# Side-chain edits in a minibinder against Mini-circle protein

The target is Mini-circle protein from Actinomycetota.

Target sequence: MPEMYRGSERELLDAIIDRNREALIASVEWLSDAESRRRLVASATTPIGLIKHAAAAERFWFQRFLDRRTECDGPANPGEASYAVDDAESLDDVIAEFRRASAESRRIASGLDADDVLMNSRDEPVSVRYVLQHMVEEFARHAGHADILVEQIVASR

Starting binder sequence: GMTKKELRAAIKAVEKQMREINAVIDDLSFKNSDLGPGTGREESIKIGKKVAVLEAQVKALAAKLKALKEALA

Co-folded model of the target and the binder:
């Protein structure tokens, strides 16, 4: 990994995305399965659900959009349904899936230049730079959600 | 059975259908990426249900496409 505080714009984007991937995981990975599923807000958002949603966002932006795949190697719709977790899924399994999705995102991104542009379904240009910056926003925002949920879980122990 | 010419035409038609449906999925998923939990939750659920239906349709077409390509081979 390049140094977090200096490097090219691209090196910093890659590093900060990874920093936030790890921050999201670190916030929740020490919870029990039961704790990770606790419903503390009105939405479907739970600690384990945030990780599952993060994997769907990875697959949508990198696999479906940037790599133009119509069949991804896992769920790739980052809407409300992406927070849903089956009873059989453990927190460790969901984290492993997110790590697998992140690894594939890095592989896809390694072949792309930040200035490359792809057209979305509305025929609007979307740069790789936009996607990389959006992933910083995505993971940082959800790491913050996870921090607050975990704080509530700890307080209620 | 279908001739090879008919199989190629059917393959093209299925591929076109899949591209059209996938474009709608992409549009809805981009729209969904702008909605946050809590804000726009009702709209995100509505979009997600529509995407699920469309994804089921694409899966069925992919199975049909696979069968047509096997018949052509």
């Amino acid at each position: 990994m390049p140094e977090m505080y200096r490097g090219s714009e691209r090196e910093l984007l890659d590093a900060i995305i990874d920093r936030n991937r790890e921050a999201l995981i670190a916030s929740v990975e020490w919870l029990s399965d039961a704790e990770s599923r606790r419903r503390l807000v009105a939405s479907a958002t739970t600690p384990i659900g945030l990780i599952k949603h993060a994997a769907a966002a990875e697959r949508f932006w990198f696999q479906r959009f940037l790599d133009r795949r119509t069949e991804c190697d896992g769920p790739a719709n980052p809407g409300e349904a992406s927070y849903a977790v089956d009873d059989a899924e453990s927190l460790d399994d969901v984290i492993a899936e997110f790590r697998r999705a992140s690894a594939e995102s890095r592989r896809i991104a390694s072949g792309l230049d930040a200035d490359d542009v792809l057209m979305n379904s509305r025929d609007e240009p979307v740069s790789v730079r936009y996607v990389l910056q959006h992933m910083v926003e995505e993971f940082a925002r959800h790491a913050g959600h996870a921090d607050i949920l975990v704080e509530q879980i700890v307080a209620s122990r | 059975g279908m001739t090879k010419k008919e199989l190629r035409a059917a393959i093209k038609a299925v591929e076109k259908q899949m591209r059209e449906i996938n474009a709608v999925i992409d549009d809805l998923s981009f729209k969904n990426s702008d909605l946050g939990p809590g804000t726009g939750r009702e709209e995100s659920i509505k979009i997600g249900k529509k995407v699920a239906v469309l994804e089921a349709q694409v899966k069925a077409l992919a199975a049909k496409l696979k069968a047509l390509k096997e018949a052509l081979a």

Every structure and binding effect we discuss comes from computational prediction, and none has been measured.

## The first helix and the target's aromatic patch

We begin with A23T, on the binder's first helix, and predicted binding is about unchanged. A23 only grazes the target's S121, and the threonine candidate has no reliable pose to interpret. The starting design remains our baseline.

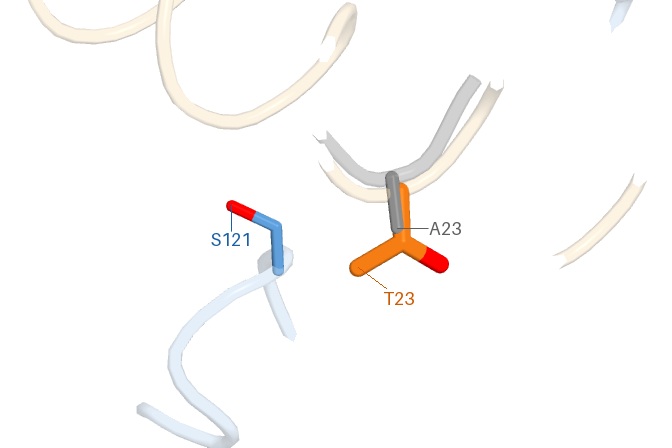
A23T beside target S121, with the old side chain in gray, the new one in orange and the target in blue. These views use one predicted model apiece and draw its polar contacts as dashes; a bond that most other predictions lack is treated as absent in the text.

With D26Y, a turn along the helix, the candidate is predicted to bind more weakly. D26 forms a salt bridge with the target's R64, which a neutral tyrosine cannot do. Losing the charge may be the cost, although the new ring cannot be placed with confidence. We keep D26.

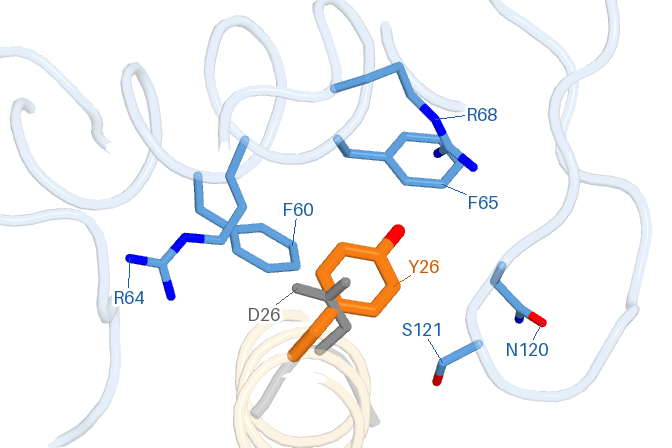
D26Y among target F60, R64, F65, R68, N120 and S121.

Next comes F30E, which is predicted to bind more tightly. F30 rests against the target's F60, W61, F65 and N120. Glutamate gives up F65 but still touches F60 and W61, hydrogen-bonds to N120 and forms a salt bridge with target R122. The likely lesson is that this aromatic patch has a polar rim, suiting a side chain with a hydrocarbon stem and a charged tip.

Elsewhere, binder S29 gains a hydrogen bond to target N77 and binder P37 meets target H145, while binder N22 loses a backbone hydrogen bond to target R64. F30E enters the baseline.

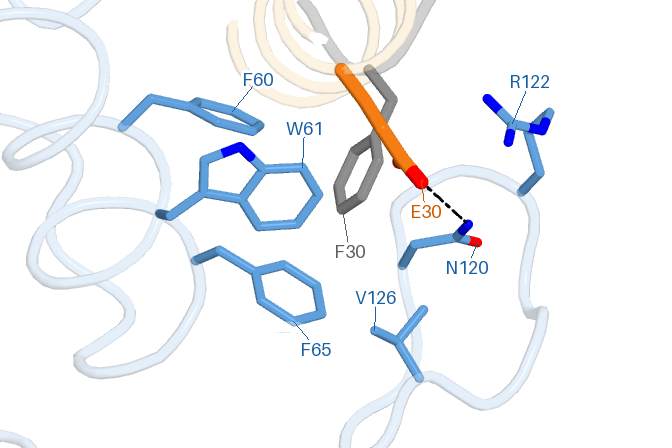
F30E with target F60, W61, F65, N120, R122 and V126.

## Around the target's N77–E80 stretch and the binder's loop

N32S, late in the first helix, is predicted to bind far more weakly. N32 hydrogen-bonds to the target's N77 and lies against G79. Serine may be too short to do the same, but we have no trustworthy pose to check. N32 stays.

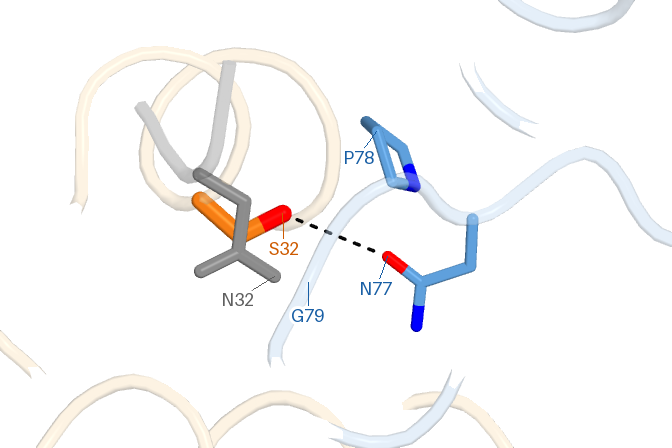
N32S beside target N77, P78 and G79.

On the second helix, S44H gives a candidate predicted to bind much more weakly. The small S44 hydrogen-bonds to the backbone of target E80. A histidine ring could crowd so close an approach, though its placement is uncertain. We retain serine.

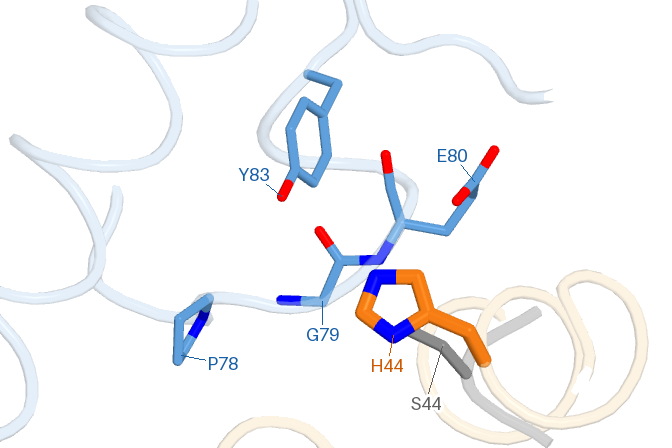
S44H overlaid on the earlier design's pose, with target P78, G79, E80 and Y83.

Now take G36S, in the binder's loop: it is predicted to bind more tightly. Glycine and serine both only brush the target's R141, so these contacts do not explain the gain. We carry G36S forward.

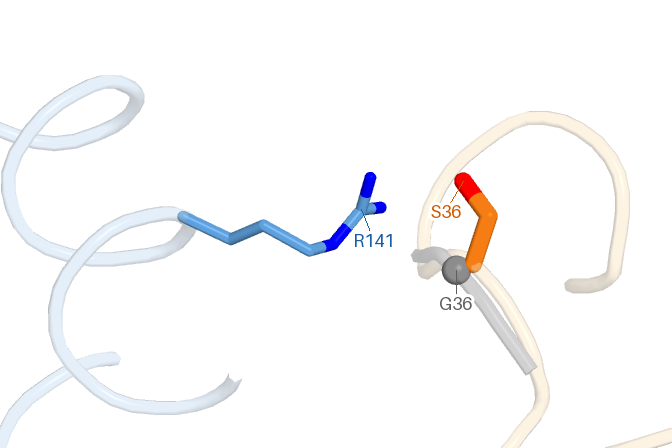
G36S near target R141.

Tried on this new baseline, N32S is again predicted to bind more weakly, and is set aside. Here N32 sits against target G79, whereas serine scarcely reaches P78 and G79. Binder R41 also loses its packing and salt bridge with target E80, and binder D27 its backbone hydrogen bond to target S121. Shortening one side chain seems to loosen distant contacts.

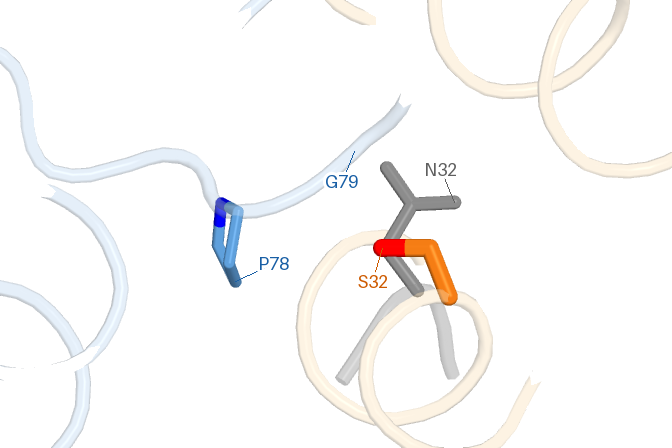
N32S with target P78 and G79.

## The contacts at target R64 and E80

The D26Q candidate is predicted to bind far more weakly. The salt bridge to target R64 gives way to a hydrogen bond with target R68. Other contacts shift: binder I25 and E55 engage R64, while binder S33 leaves target W61 and binder R41 leaves target S43. The gains apparently cannot make up for removing an acid near two arginines, so D26 remains.

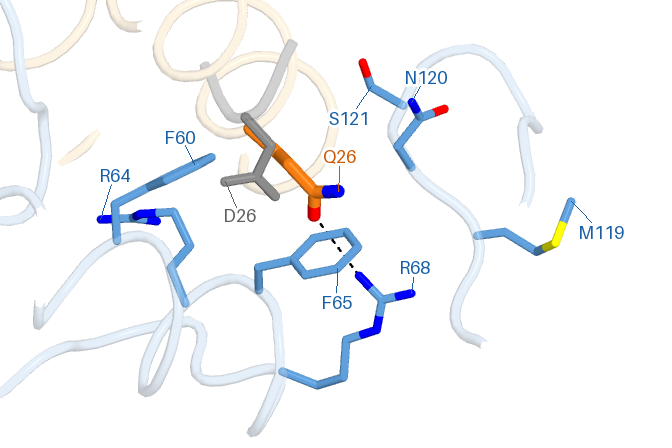
D26Q and its target neighbors, including R64, R68 and S121.

For S44R, the prediction is much weaker binding, and the baseline stands. No dependable pose emerges. Arginine, like histidine, is much larger than serine, which suggests there is little room where S44 meets the backbone of target E80.

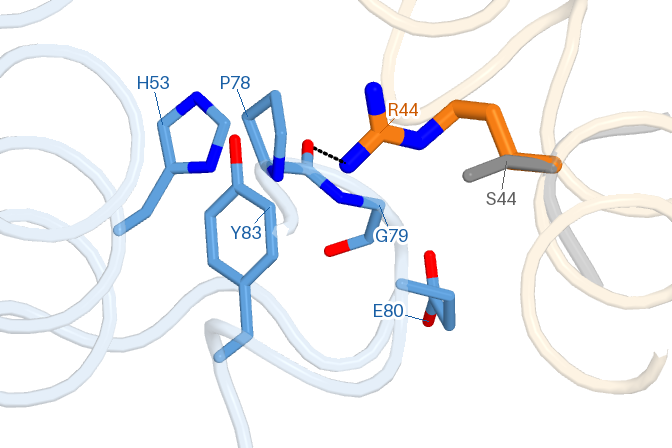
S44R with target H53, P78, G79, E80 and Y83.

Back on the first helix, N22V is predicted to bind far more weakly. Valine still touches the target's T70 and lies against R64, but it cannot supply asparagine's hydrogen bond to that arginine. Binder S33 also loses contact with target W61. The polar amide probably matters here, and we keep it.

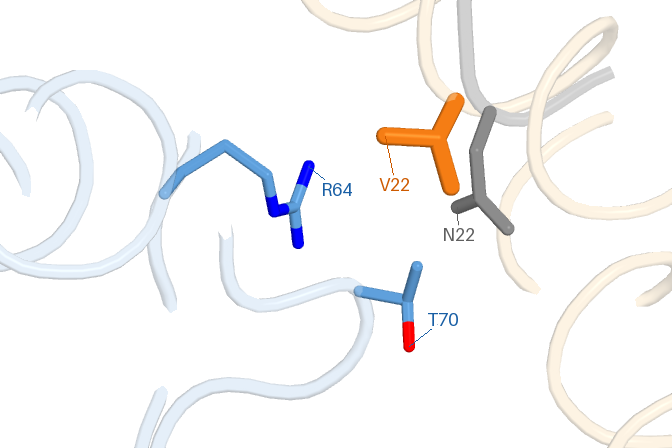
N22V beside target R64 and T70.

D26E leaves predicted binding about where it is. The longer acid trades the salt bridge with target R64 for one with R68, touches F60 and hydrogen-bonds to the backbone of S121. Meanwhile binder N22 loses its hydrogen bond to R64. Set beside tyrosine and glutamine, this suggests that negative charge matters more than which arginine it pairs with. The baseline keeps D26.

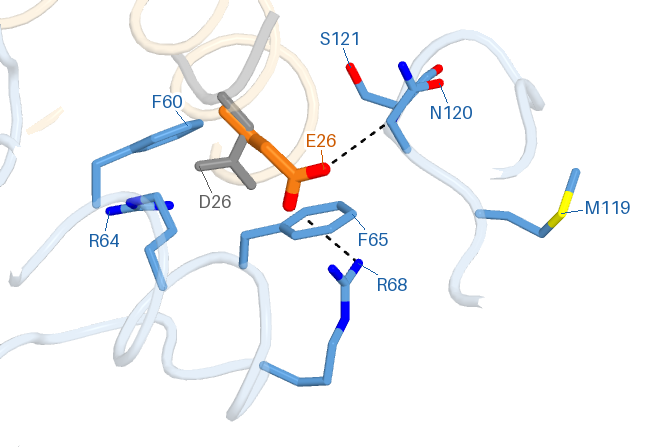
D26E and nearby target residues, including F60, R64, R68 and S121.

With S29M, the binder is predicted to bind more tightly. S29, on the first helix, touches target F60 and hydrogen-bonds to N77. Methionine gives up that bond but stretches across the target's F60, R64, A76 and N77. Binder I25 gains contact with R64, as binder V51 loses contact with N77. The flexible, nonpolar chain plausibly fills space that serine leaves open. S29M joins the baseline.

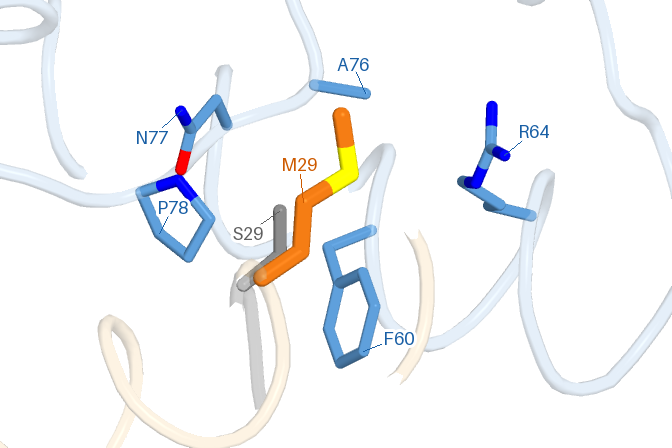
S29M among target F60, R64, A76, N77 and P78.

R41M, on the second helix, is predicted to bind much more weakly. R41 lies against target S43 and E80 and forms a salt bridge with the latter, while methionine keeps only the packing against E80. The edit does remove a positive charge close to the target's R39, but the lost contacts appear to outweigh that relief. R41 is retained.

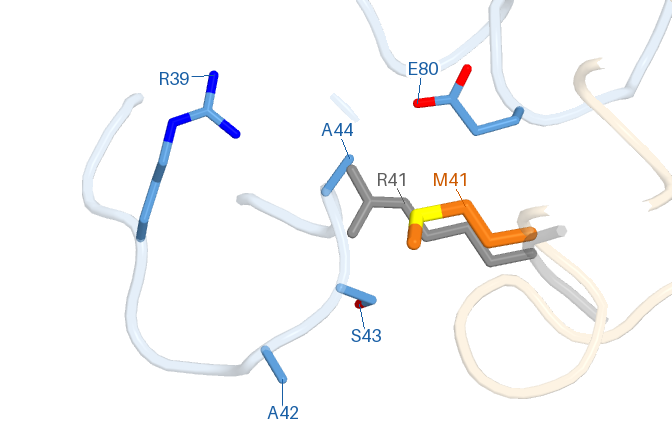
R41M with target R39, A42, S43, A44 and E80.

## The first helix's tip and the surface around target N77

At the tip of the first helix, D34G makes no appreciable difference to predicted binding. Neither residue holds a lasting contact with the target, which fits that result. We leave the baseline alone.

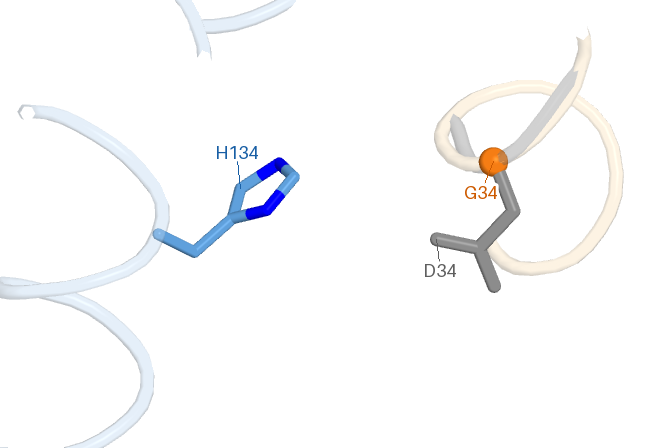
D34G shown with target H134.

The N32L candidate is predicted to bind far more weakly, and we drop it. Leucine is close to asparagine in size and still covers target P78 and G79, but the hydrogen bond to N77 is gone. Neighboring contacts rearrange too: binder M29 and S33 gain target P78, while contacts from binder M29, E30 and S44 to target A76, W61 and E80, respectively, are lost. Similar bulk seems insufficient.

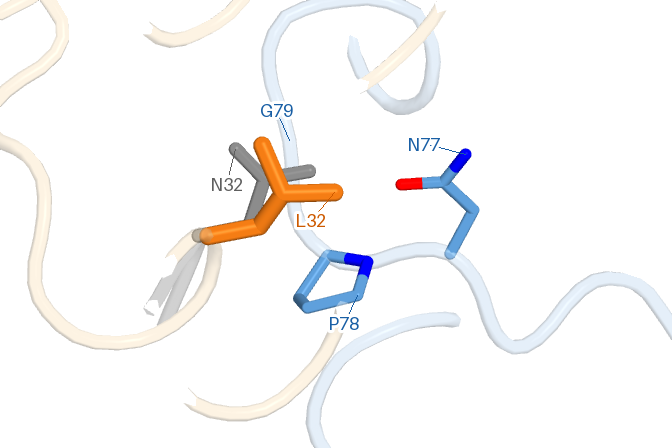
N32L beside target N77, P78 and G79.

Put G48D into the second helix, and the candidate is predicted to bind more tightly. Glycine hardly reaches target N77. Aspartate hydrogen-bonds to it, rests on G79 and hydrogen-bonds to the backbone of E80 and A81. Those two target residues lie at the start of a helix, where exposed backbone NH groups often welcome a carboxylate, a likely reason for the gain. Binder M29 also picks up target P78. We adopt G48D.

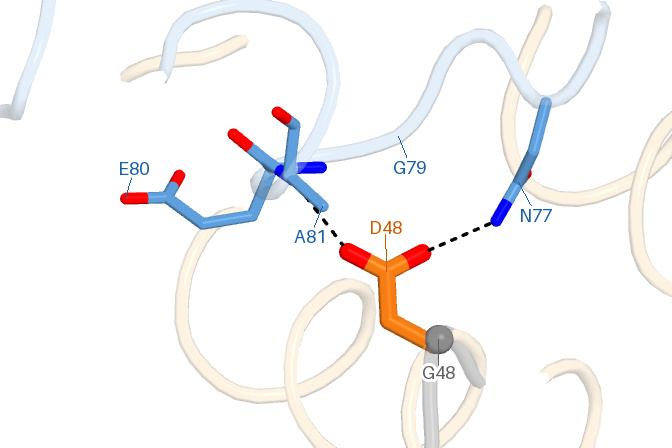
G48D with target N77, G79, E80 and A81.

M29W is predicted to bind more weakly. Tryptophan meets the same target residues as methionine: F60, R64, A76, N77 and P78. However, binder N22 loses contact with target T70, and binder D48 with target G79. The rigid ring may nudge the surfaces apart, and M29 stays.

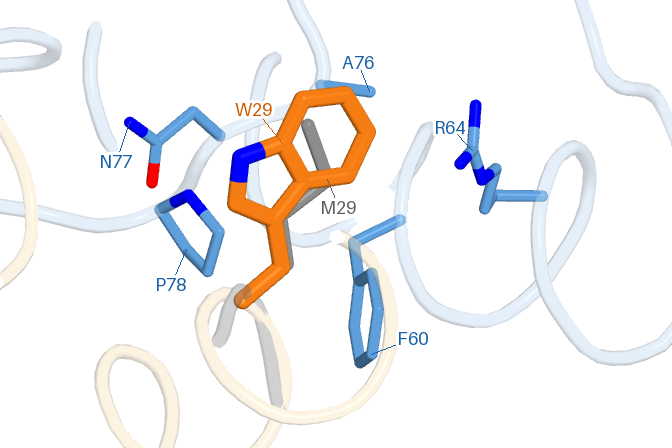
M29W among target F60, R64, A76, N77 and P78.

Weaker binding is also predicted for N32T. Threonine preserves the packing against target P78 and G79, but its hydroxyl does not reproduce the hydrogen bond to N77, perhaps for lack of reach. Packing against target E80 passes from binder S44 to D48. The baseline is unchanged.

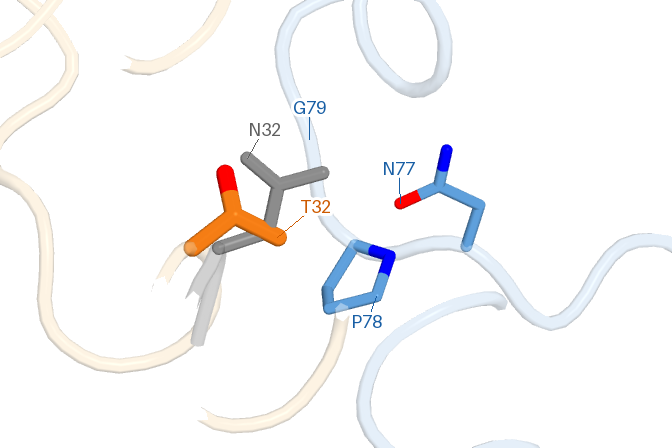
N32T next to target N77, P78 and G79.

With N32D, the candidate is predicted to bind more weakly. Aspartate has nearly asparagine's shape and still touches target P78 and G79, yet it loses the hydrogen bond to N77. Binder R41 also loses its bond to the backbone of target A42. The site may need the amide's hydrogen-bond donor, which a carboxylate lacks. We keep N32.

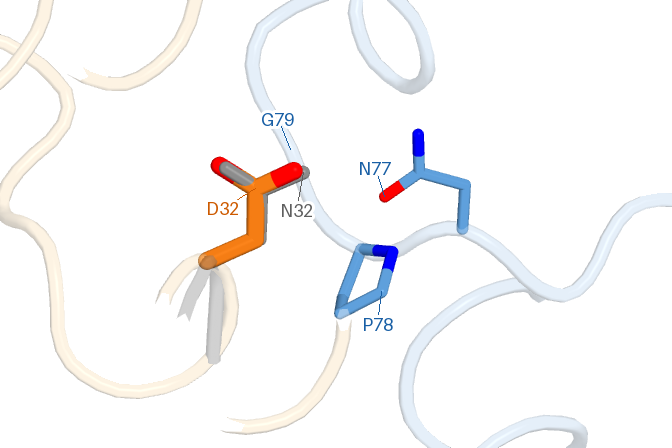
N32D with target N77, P78 and G79.

## The whole interface

The best design in the series carries S29M+F30E+G36S+G48D. It is predicted to bind far more tightly than the start, and its interface is modelled with confidence.

Final binder sequence: GMTKKELRAAIKAVEKQMREINAVIDDLMEKNSDLSPGTGREESIKIDKKVAVLEAQVKALAAKLKALKEALA

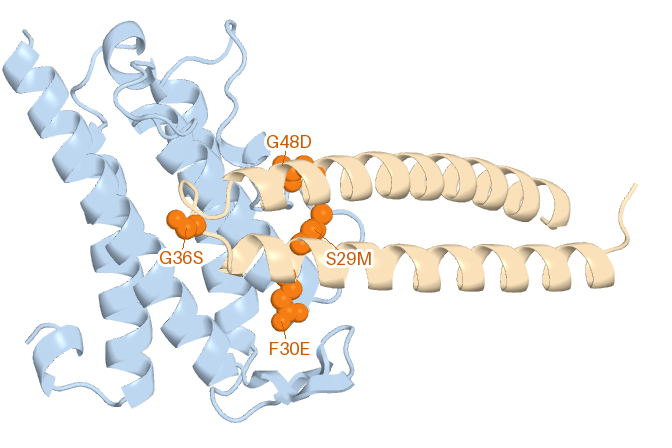
The final complex, with the target in pale blue, the binder in pale orange and side chains that differ from the start as orange spheres.

So what does this target want? On the binder's first helix, the predictions favor asparagine at 22 to hydrogen-bond with target R64, and an acid at 26 to pair with R64 or R68. They favor flexible methionine at 29, spanning target F60 and the A76–P78 loop, and glutamate at 30, reaching from the aromatic patch to target N120 and R122. At 32, facing target N77, asparagine outranks every substitute tried.

In the binder's loop, serine is preferred to glycine at 36. It hydrogen-bonds to target R141 in the final model, though that bond is absent when the edit is first made. On the second helix, the predictions favor arginine at 41 for the charge of target E80, a small serine at 44 for its backbone, and aspartate at 48 for target N77 and the backbone of E80 and A81.

They disfavor neutralizing binder positions 26 or 41, replacing the amides at 22 or 32, and putting tryptophan at 29 or a large side chain at 44.